Shaping a minibinder against alpha-ribazole phosphatase

A tryptophan on a helix of this target, an alpha-ribazole phosphatase from the Chryseobacterium group, lies between an aromatic pocket and a polar rim. A 66-residue minibinder sets one helix at the pocket and another along the rim. Every structure and binding outcome here is computed, and none is measured.

Target sequence: MSIYIVRHTEVDIPKGTCYGQLDVPLKKNFEKEFAKLKRLLPKKIDLVYSSPSQRCTAFAKFLDPKYKTDKALLELNFGDWEGQLWQEIPENELKIWSENFVTERPTHGENLLELFERTGHFFNTLRLLDDQDIVVVAHAGVIRCMIANMLQIPLENIFKIQVGFGKVYKFDLKDDSQMDQWFI

Starting binder: MRRRRSEEKSLSELARLLREFEEALERGDEERARRIKRELQSSPNLERISPLYVWADIDPEAVERS

That tryptophan is the target's Trp86. Each step edits the parent sequence, meaning the best design so far, and is judged against it. Edited residues are always the binder's, and the partners they touch are the target's.

Q: In the binder's first helix, Arg19 lies against target Lys15 and Gly16 and hydrogen-bonds to Gln87, while Glu22 touches Lys15. What does R19L+E22Q do to predicted affinity?

A: It reduces it, and the binder has no reliable placement. Leucine cannot make arginine's hydrogen bond, and glutamine removes a negative charge beside a lysine; either may matter.

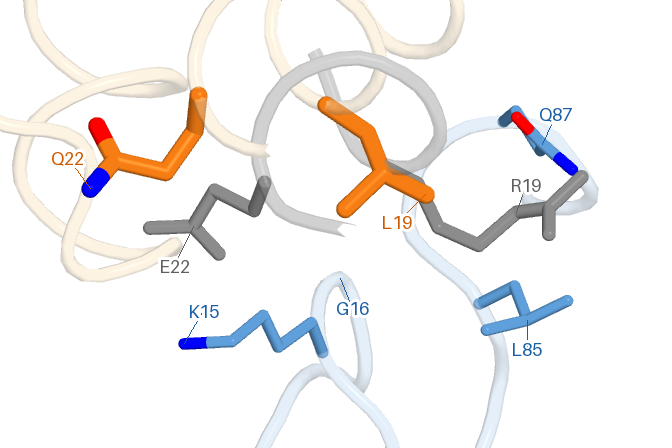
R19L+E22Q near target Lys15, Gly16 and Gln87, with old side chains gray, new ones orange and target residues blue. These views use one predicted model apiece and draw its polar contacts as dashes; some don't hold up in repeat predictions, and the text doesn't count them.

Q: Loop residue Arg3 has no lasting partner, while first-helix Ser12 touches target Gln87 and hydrogen-bonds to Glu91. Does R3E+S12R make a better or worse predicted binder?

A: Neither; it stays comparable and is not kept. Arg12 reaches Glu88 and bonds to the backbone of Gln87 and Ile89, perhaps offsetting the lost side-chain bond to Glu91. Glu3 stays unengaged, and binder Val54 picks up target Arg144.

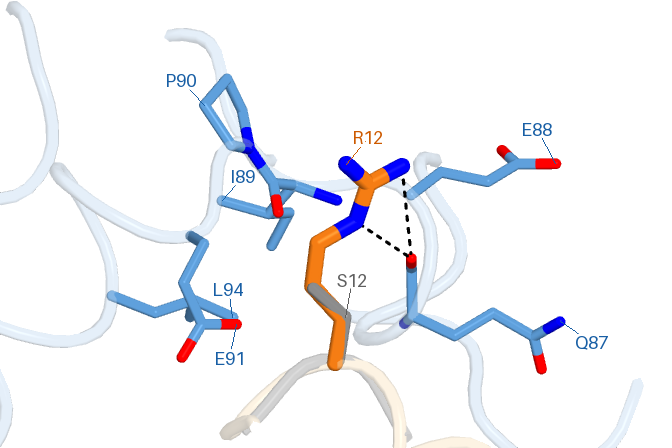
S12R beside target Gln87, Glu88, Ile89 and Glu91.

Q: Along the first helix, Ala15 rests on target Trp86 and Gln87, and Glu26 forms a salt bridge with Lys27. Does A15L+E26H give better predicted affinity than the parent sequence?

A: No, poorer, with an uncertain binding position. Leucine may crowd a space suited to a methyl group, and histidine cannot replace glutamate's negative charge.

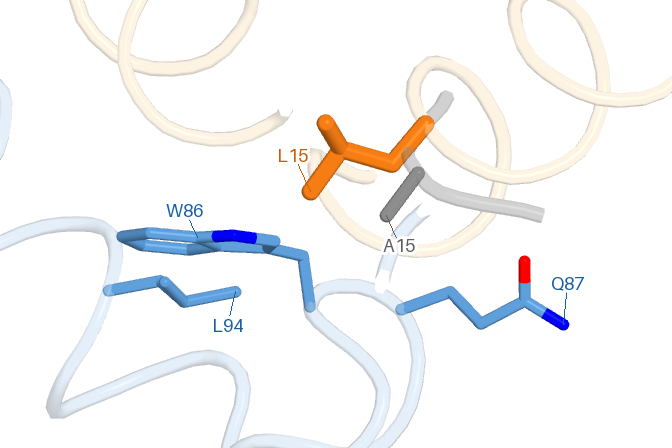
A15L near target Trp86, Gln87 and Leu94.

Q: Ala56, in the third helix, only grazes target Trp86. Does predicted binding rise after A56Q?

A: Yes, it rises, and this becomes the parent sequence. Gln56 settles against Trp86, suggesting that a longer side chain covers ring surface that alanine leaves open.

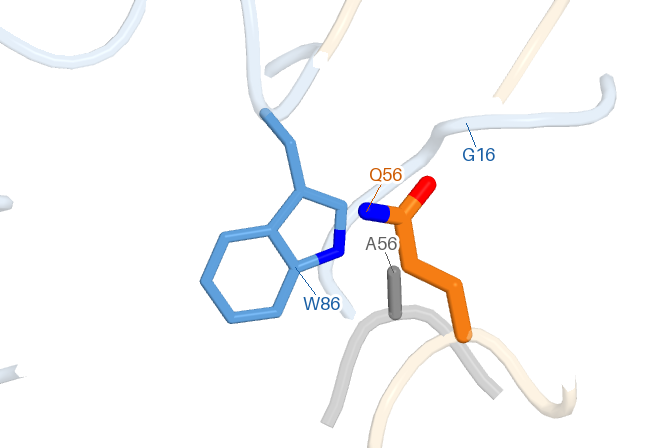
A56Q beside target Gly16 and Trp86.

Q: Ser10, in the loop before the first helix, brushes target Glu91, and third-helix Pro51 nestles against Trp97, Phe101 and Phe159. Is any binding penalty predicted from S10A+P51M?

A: Yes, a large one, and the binder's placement becomes doubtful. Proline's compact ring may both fit these aromatics and shape its helix, though losing serine's hydroxyl could also be responsible.

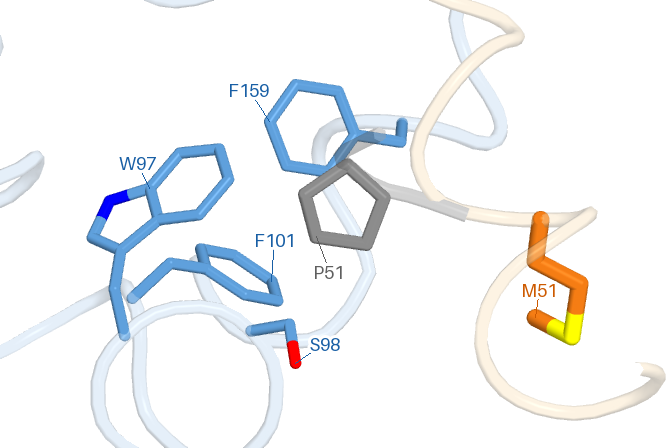
P51M overlaid on the earlier pose, near target Trp97, Phe101 and Phe159.

Q: Glu22 now forms a salt bridge with target Lys15, and Glu26 with both Lys15 and Lys27. What does E22L+E26A do to predicted affinity?

A: It reduces it sharply, leaving no dependable pose. Removing both acids probably leaves these lysines without a countercharge.

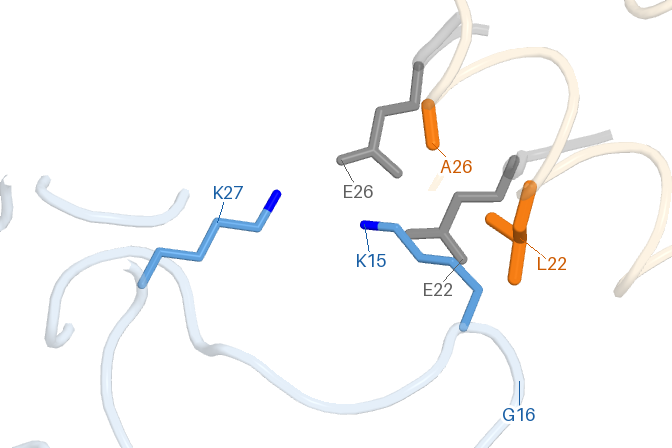
E22L+E26A overlaid on the earlier pose, near target Lys15 and Lys27.

Q: Glu22 pairs with target Lys15, and third-helix Val54 leans on Phe159. Does E22A+V54A make a better or worse predicted binder?

A: A better one, and both edits carry forward. The alanines keep touching the same partners, although the salt bridge from position 22 is gone. That bridge seems dispensable while Glu26 remains, but the contacts do not explain the gain.

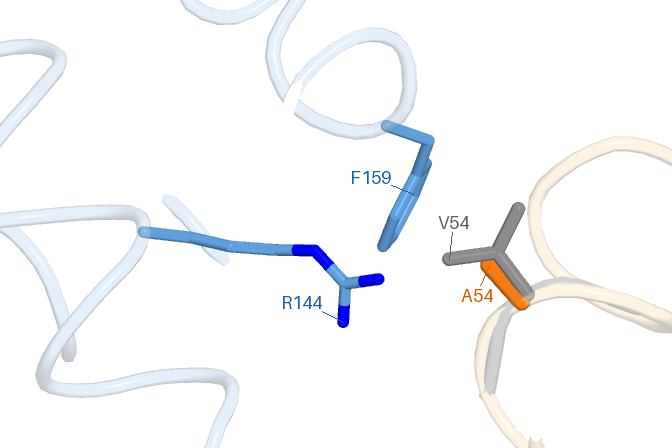
V54A beside target Arg144 and Phe159.

Q: Ser10 makes only glancing contact with target Glu91. Does S10L give better predicted affinity than the parent sequence?

A: No, far poorer, with no trustworthy placement. So faint a contact hardly explains this. Serine's hydroxyl may stabilize the start of the helix, a job neither leucine nor the earlier alanine can do.

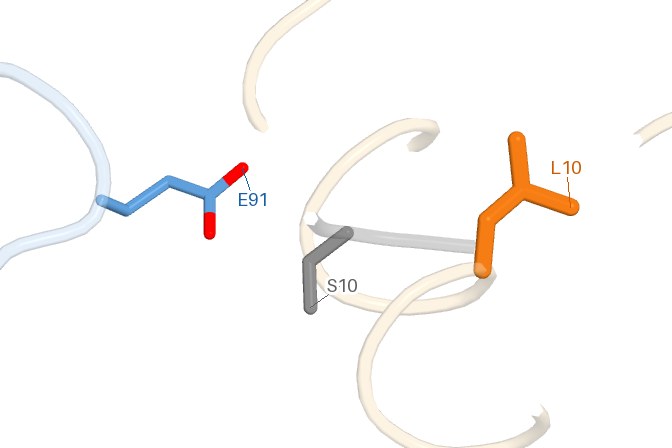
S10L overlaid on the earlier pose, near target Glu91.

Q: Ser10 skims target Glu91, while Ser12 hydrogen-bonds to Glu91 and the Gln87 backbone. Does predicted binding rise after S10L+S12Q?

A: No, it falls steeply, and the pose is unresolved. S10L does similar damage alone, so this says little about glutamine at 12.

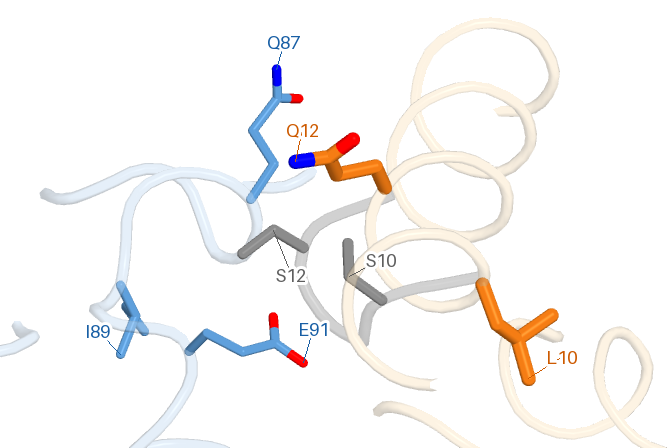
S10L+S12Q overlaid on the earlier pose, near target Gln87, Ile89 and Glu91.

Q: First-helix Leu11 lies against target Glu91, Leu94 and Lys95, its backbone bonding to Glu91. Third-helix Trp55 fills the pocket of Glu75, Leu76, Phe78, Trp86, Trp97 and Phe159. Is any binding penalty predicted from L11H+W55M?

A: Yes, a heavy one, with no convincing pose. Methionine probably cannot fill the space of a broad indole ring, and histidine puts polarity on a greasy patch. Their effects cannot be separated here.

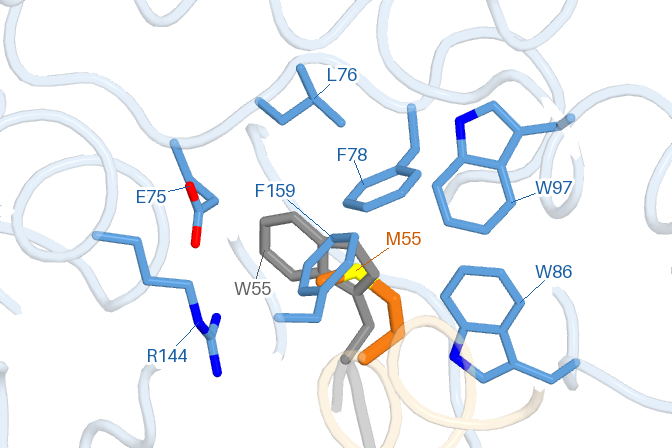
W55M among target Phe78, Trp86, Trp97 and Phe159.

Q: Leu11 covers target Leu94 and Lys95, and Arg16, further along the helix, rests on Gln87. What does L11H+R16E do to predicted affinity?

A: It reduces it greatly, and the binder's position is unclear. Besides the loss of leucine, a new negative charge near the target's acidic rim may be unwelcome.

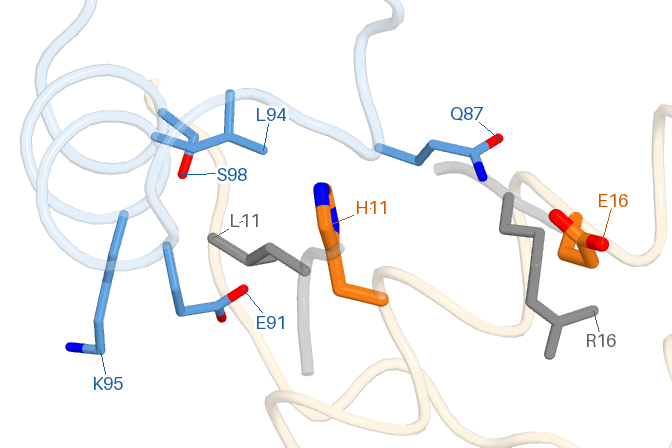
L11H+R16E overlaid on the earlier pose, near target Gln87, Glu91 and Leu94.

Q: Leu11 and Ser12 both hydrogen-bond through their backbone to target Glu91. Does L11H+S12Q make a better or worse predicted binder?

A: A much worse one, without a credible placement. Histidine at 11 recurs in these losses, which casts suspicion on it without isolating it.

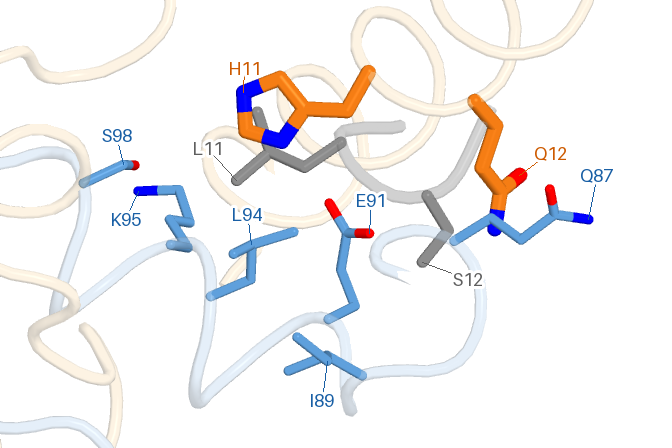
L11H+S12Q overlaid on the earlier pose, near target Gln87, Glu91 and Leu94.

Q: Neither Glu31, in the second helix, nor Asp59, in the loop after the third, keeps contact with the target. Does E31A+D59T give better predicted affinity than the parent sequence?

A: No, far poorer. The replacements also stay clear of the target, so contacts offer no explanation. An effect on the binder's own fold or charge is possible.

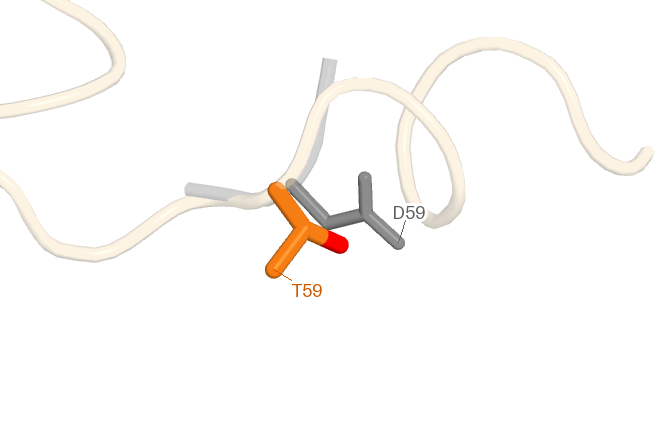
D59T, with no target residue close enough to draw.

Q: Ser10 sits at the edge of target Glu91, and Leu11 spans Glu91, Leu94 and Lys95. Does predicted binding rise after S10L+L11H?

A: No, it falls a long way, and no firm pose emerges. S10L alone could account for that.

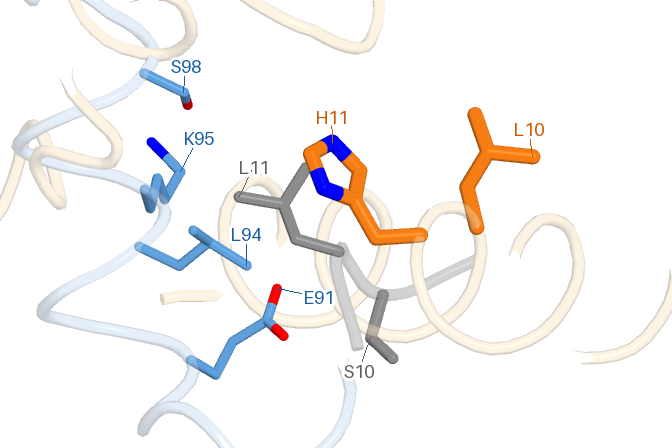
S10L+L11H overlaid on the earlier pose, near target Glu91, Leu94 and Lys95.

Q: Ser12 bonds to target Glu91 and the Gln87 backbone, and Gln56 lies on Trp86. Is any binding penalty predicted from S12Q+Q56M?

A: None; it is a bonus, and both edits join the parent sequence. Gln12 trades serine's side-chain bonds for one to the Ile89 backbone, keeping its own backbone bond to Glu91. Met56 stays on Trp86, where a nonpolar chain plausibly suits the ring. Binder Ser10 closes on Glu91, while Leu52 leaves target Leu94. Either edit could supply the gain.

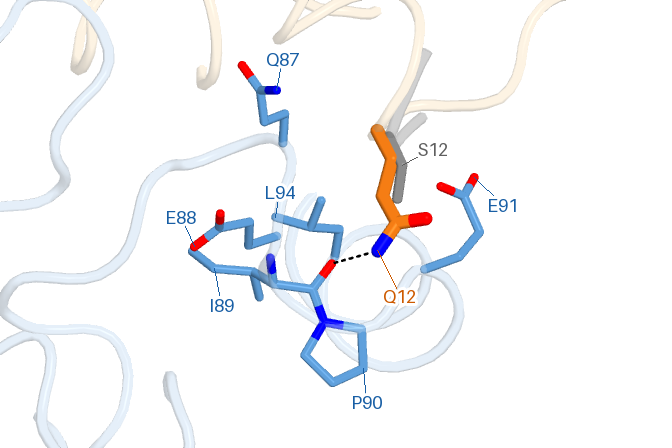
S12Q beside target Gln87, Ile89 and Glu91.

Q: Ala15 sits against target Trp86 and Gln87, and Ala22 now just reaches Lys15. What does A15I+A22V do to predicted affinity?

A: It reduces it severely. Both new residues touch those partners, and binder Leu52 gains Trp97. However, Ser10 loses Glu91, Gln12 loses its backbone bond there, and Arg19 loses Lys15. The branched side chains may push the first helix out of position.

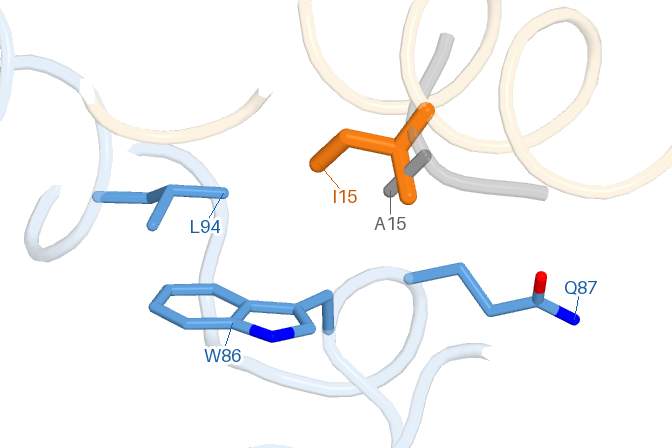
A15I near target Trp86, Gln87 and Leu94.

Q: Arg19 touches target Lys15 and Gly16 and bonds to Gln87. Asp57, just past the third helix, forms a salt bridge with Arg7 and touches Phe165. Does R19Q+D57E make a better or worse predicted binder?

A: A worse one. Both replacements keep those contacts, but binder Glu23 and Glu26 let go of target Lys15, breaking a salt bridge. A small shift of the first helix may be the cause.

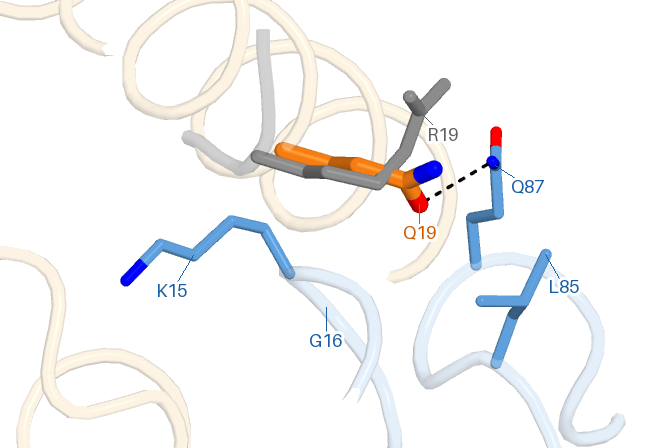
R19Q near target Lys15, Gly16 and Gln87.

Q: Leu11 contacts target Glu91, Leu94 and Lys95, while Asp59 has no regular partner. Does L11H+D59T give better predicted affinity than the parent sequence?

A: No, far poorer. His11 keeps leucine's partners and adds a hydrogen bond to Glu91, and Thr59 grazes Gln162, so the contacts do not explain the drop. Each edit also appears in another large loss, and neither is tested alone.

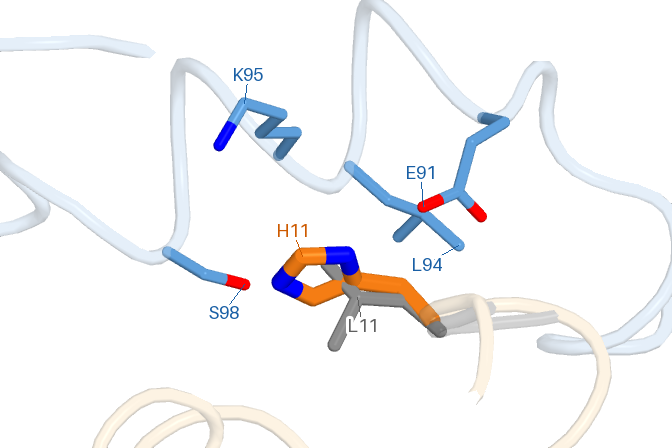
L11H beside target Glu91, Leu94 and Lys95.

The best design carries S12Q+E22A+V54A+A56M. It is predicted to bind far better than the starting binder, with a confidently modelled interface.

Final binder: MRRRRSEEKSLQELARLLREFAEALERGDEERARRIKRELQSSPNLERISPLYAWMDIDPEAVERS

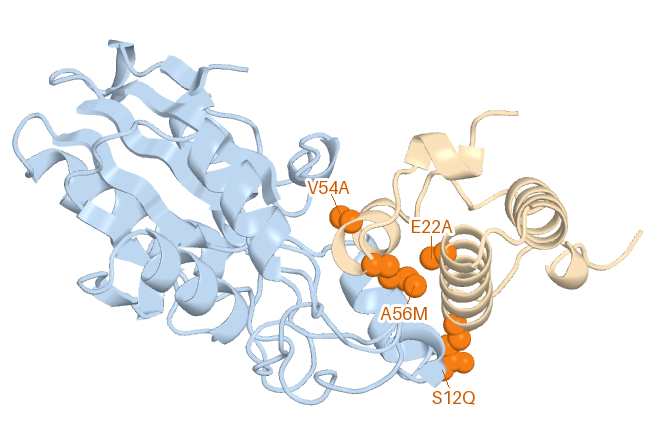
The final complex, with the target pale blue, the binder pale orange and side chains that differ from the start as orange spheres.

At the target's aromatic pocket, the predictions favor a large ring at binder position 55, flanked by compact Pro51 and Ala54. They favor a long side chain at 56 and leucine at 52 against target Trp86, with Asp57 pairing with target Arg7.

Along the rim, they favor binder Ser10 and hydrophobic Leu11 by target Glu91, and a hydrogen-bonding side chain at 12. Small alanines suit 15 and 22, arginines at 16 and 19 meet target Gln87, and acidic Glu26 faces target Lys15 and Lys27.

The clearest thing to avoid is leucine at 10. With less certainty, because the edits come in pairs, the predictions also disfavor bulk at 15, histidine at 11, methionine at 51 or 55, loss of the acid at 26, and changing Glu31 and Asp59 together, even though neither holds the target.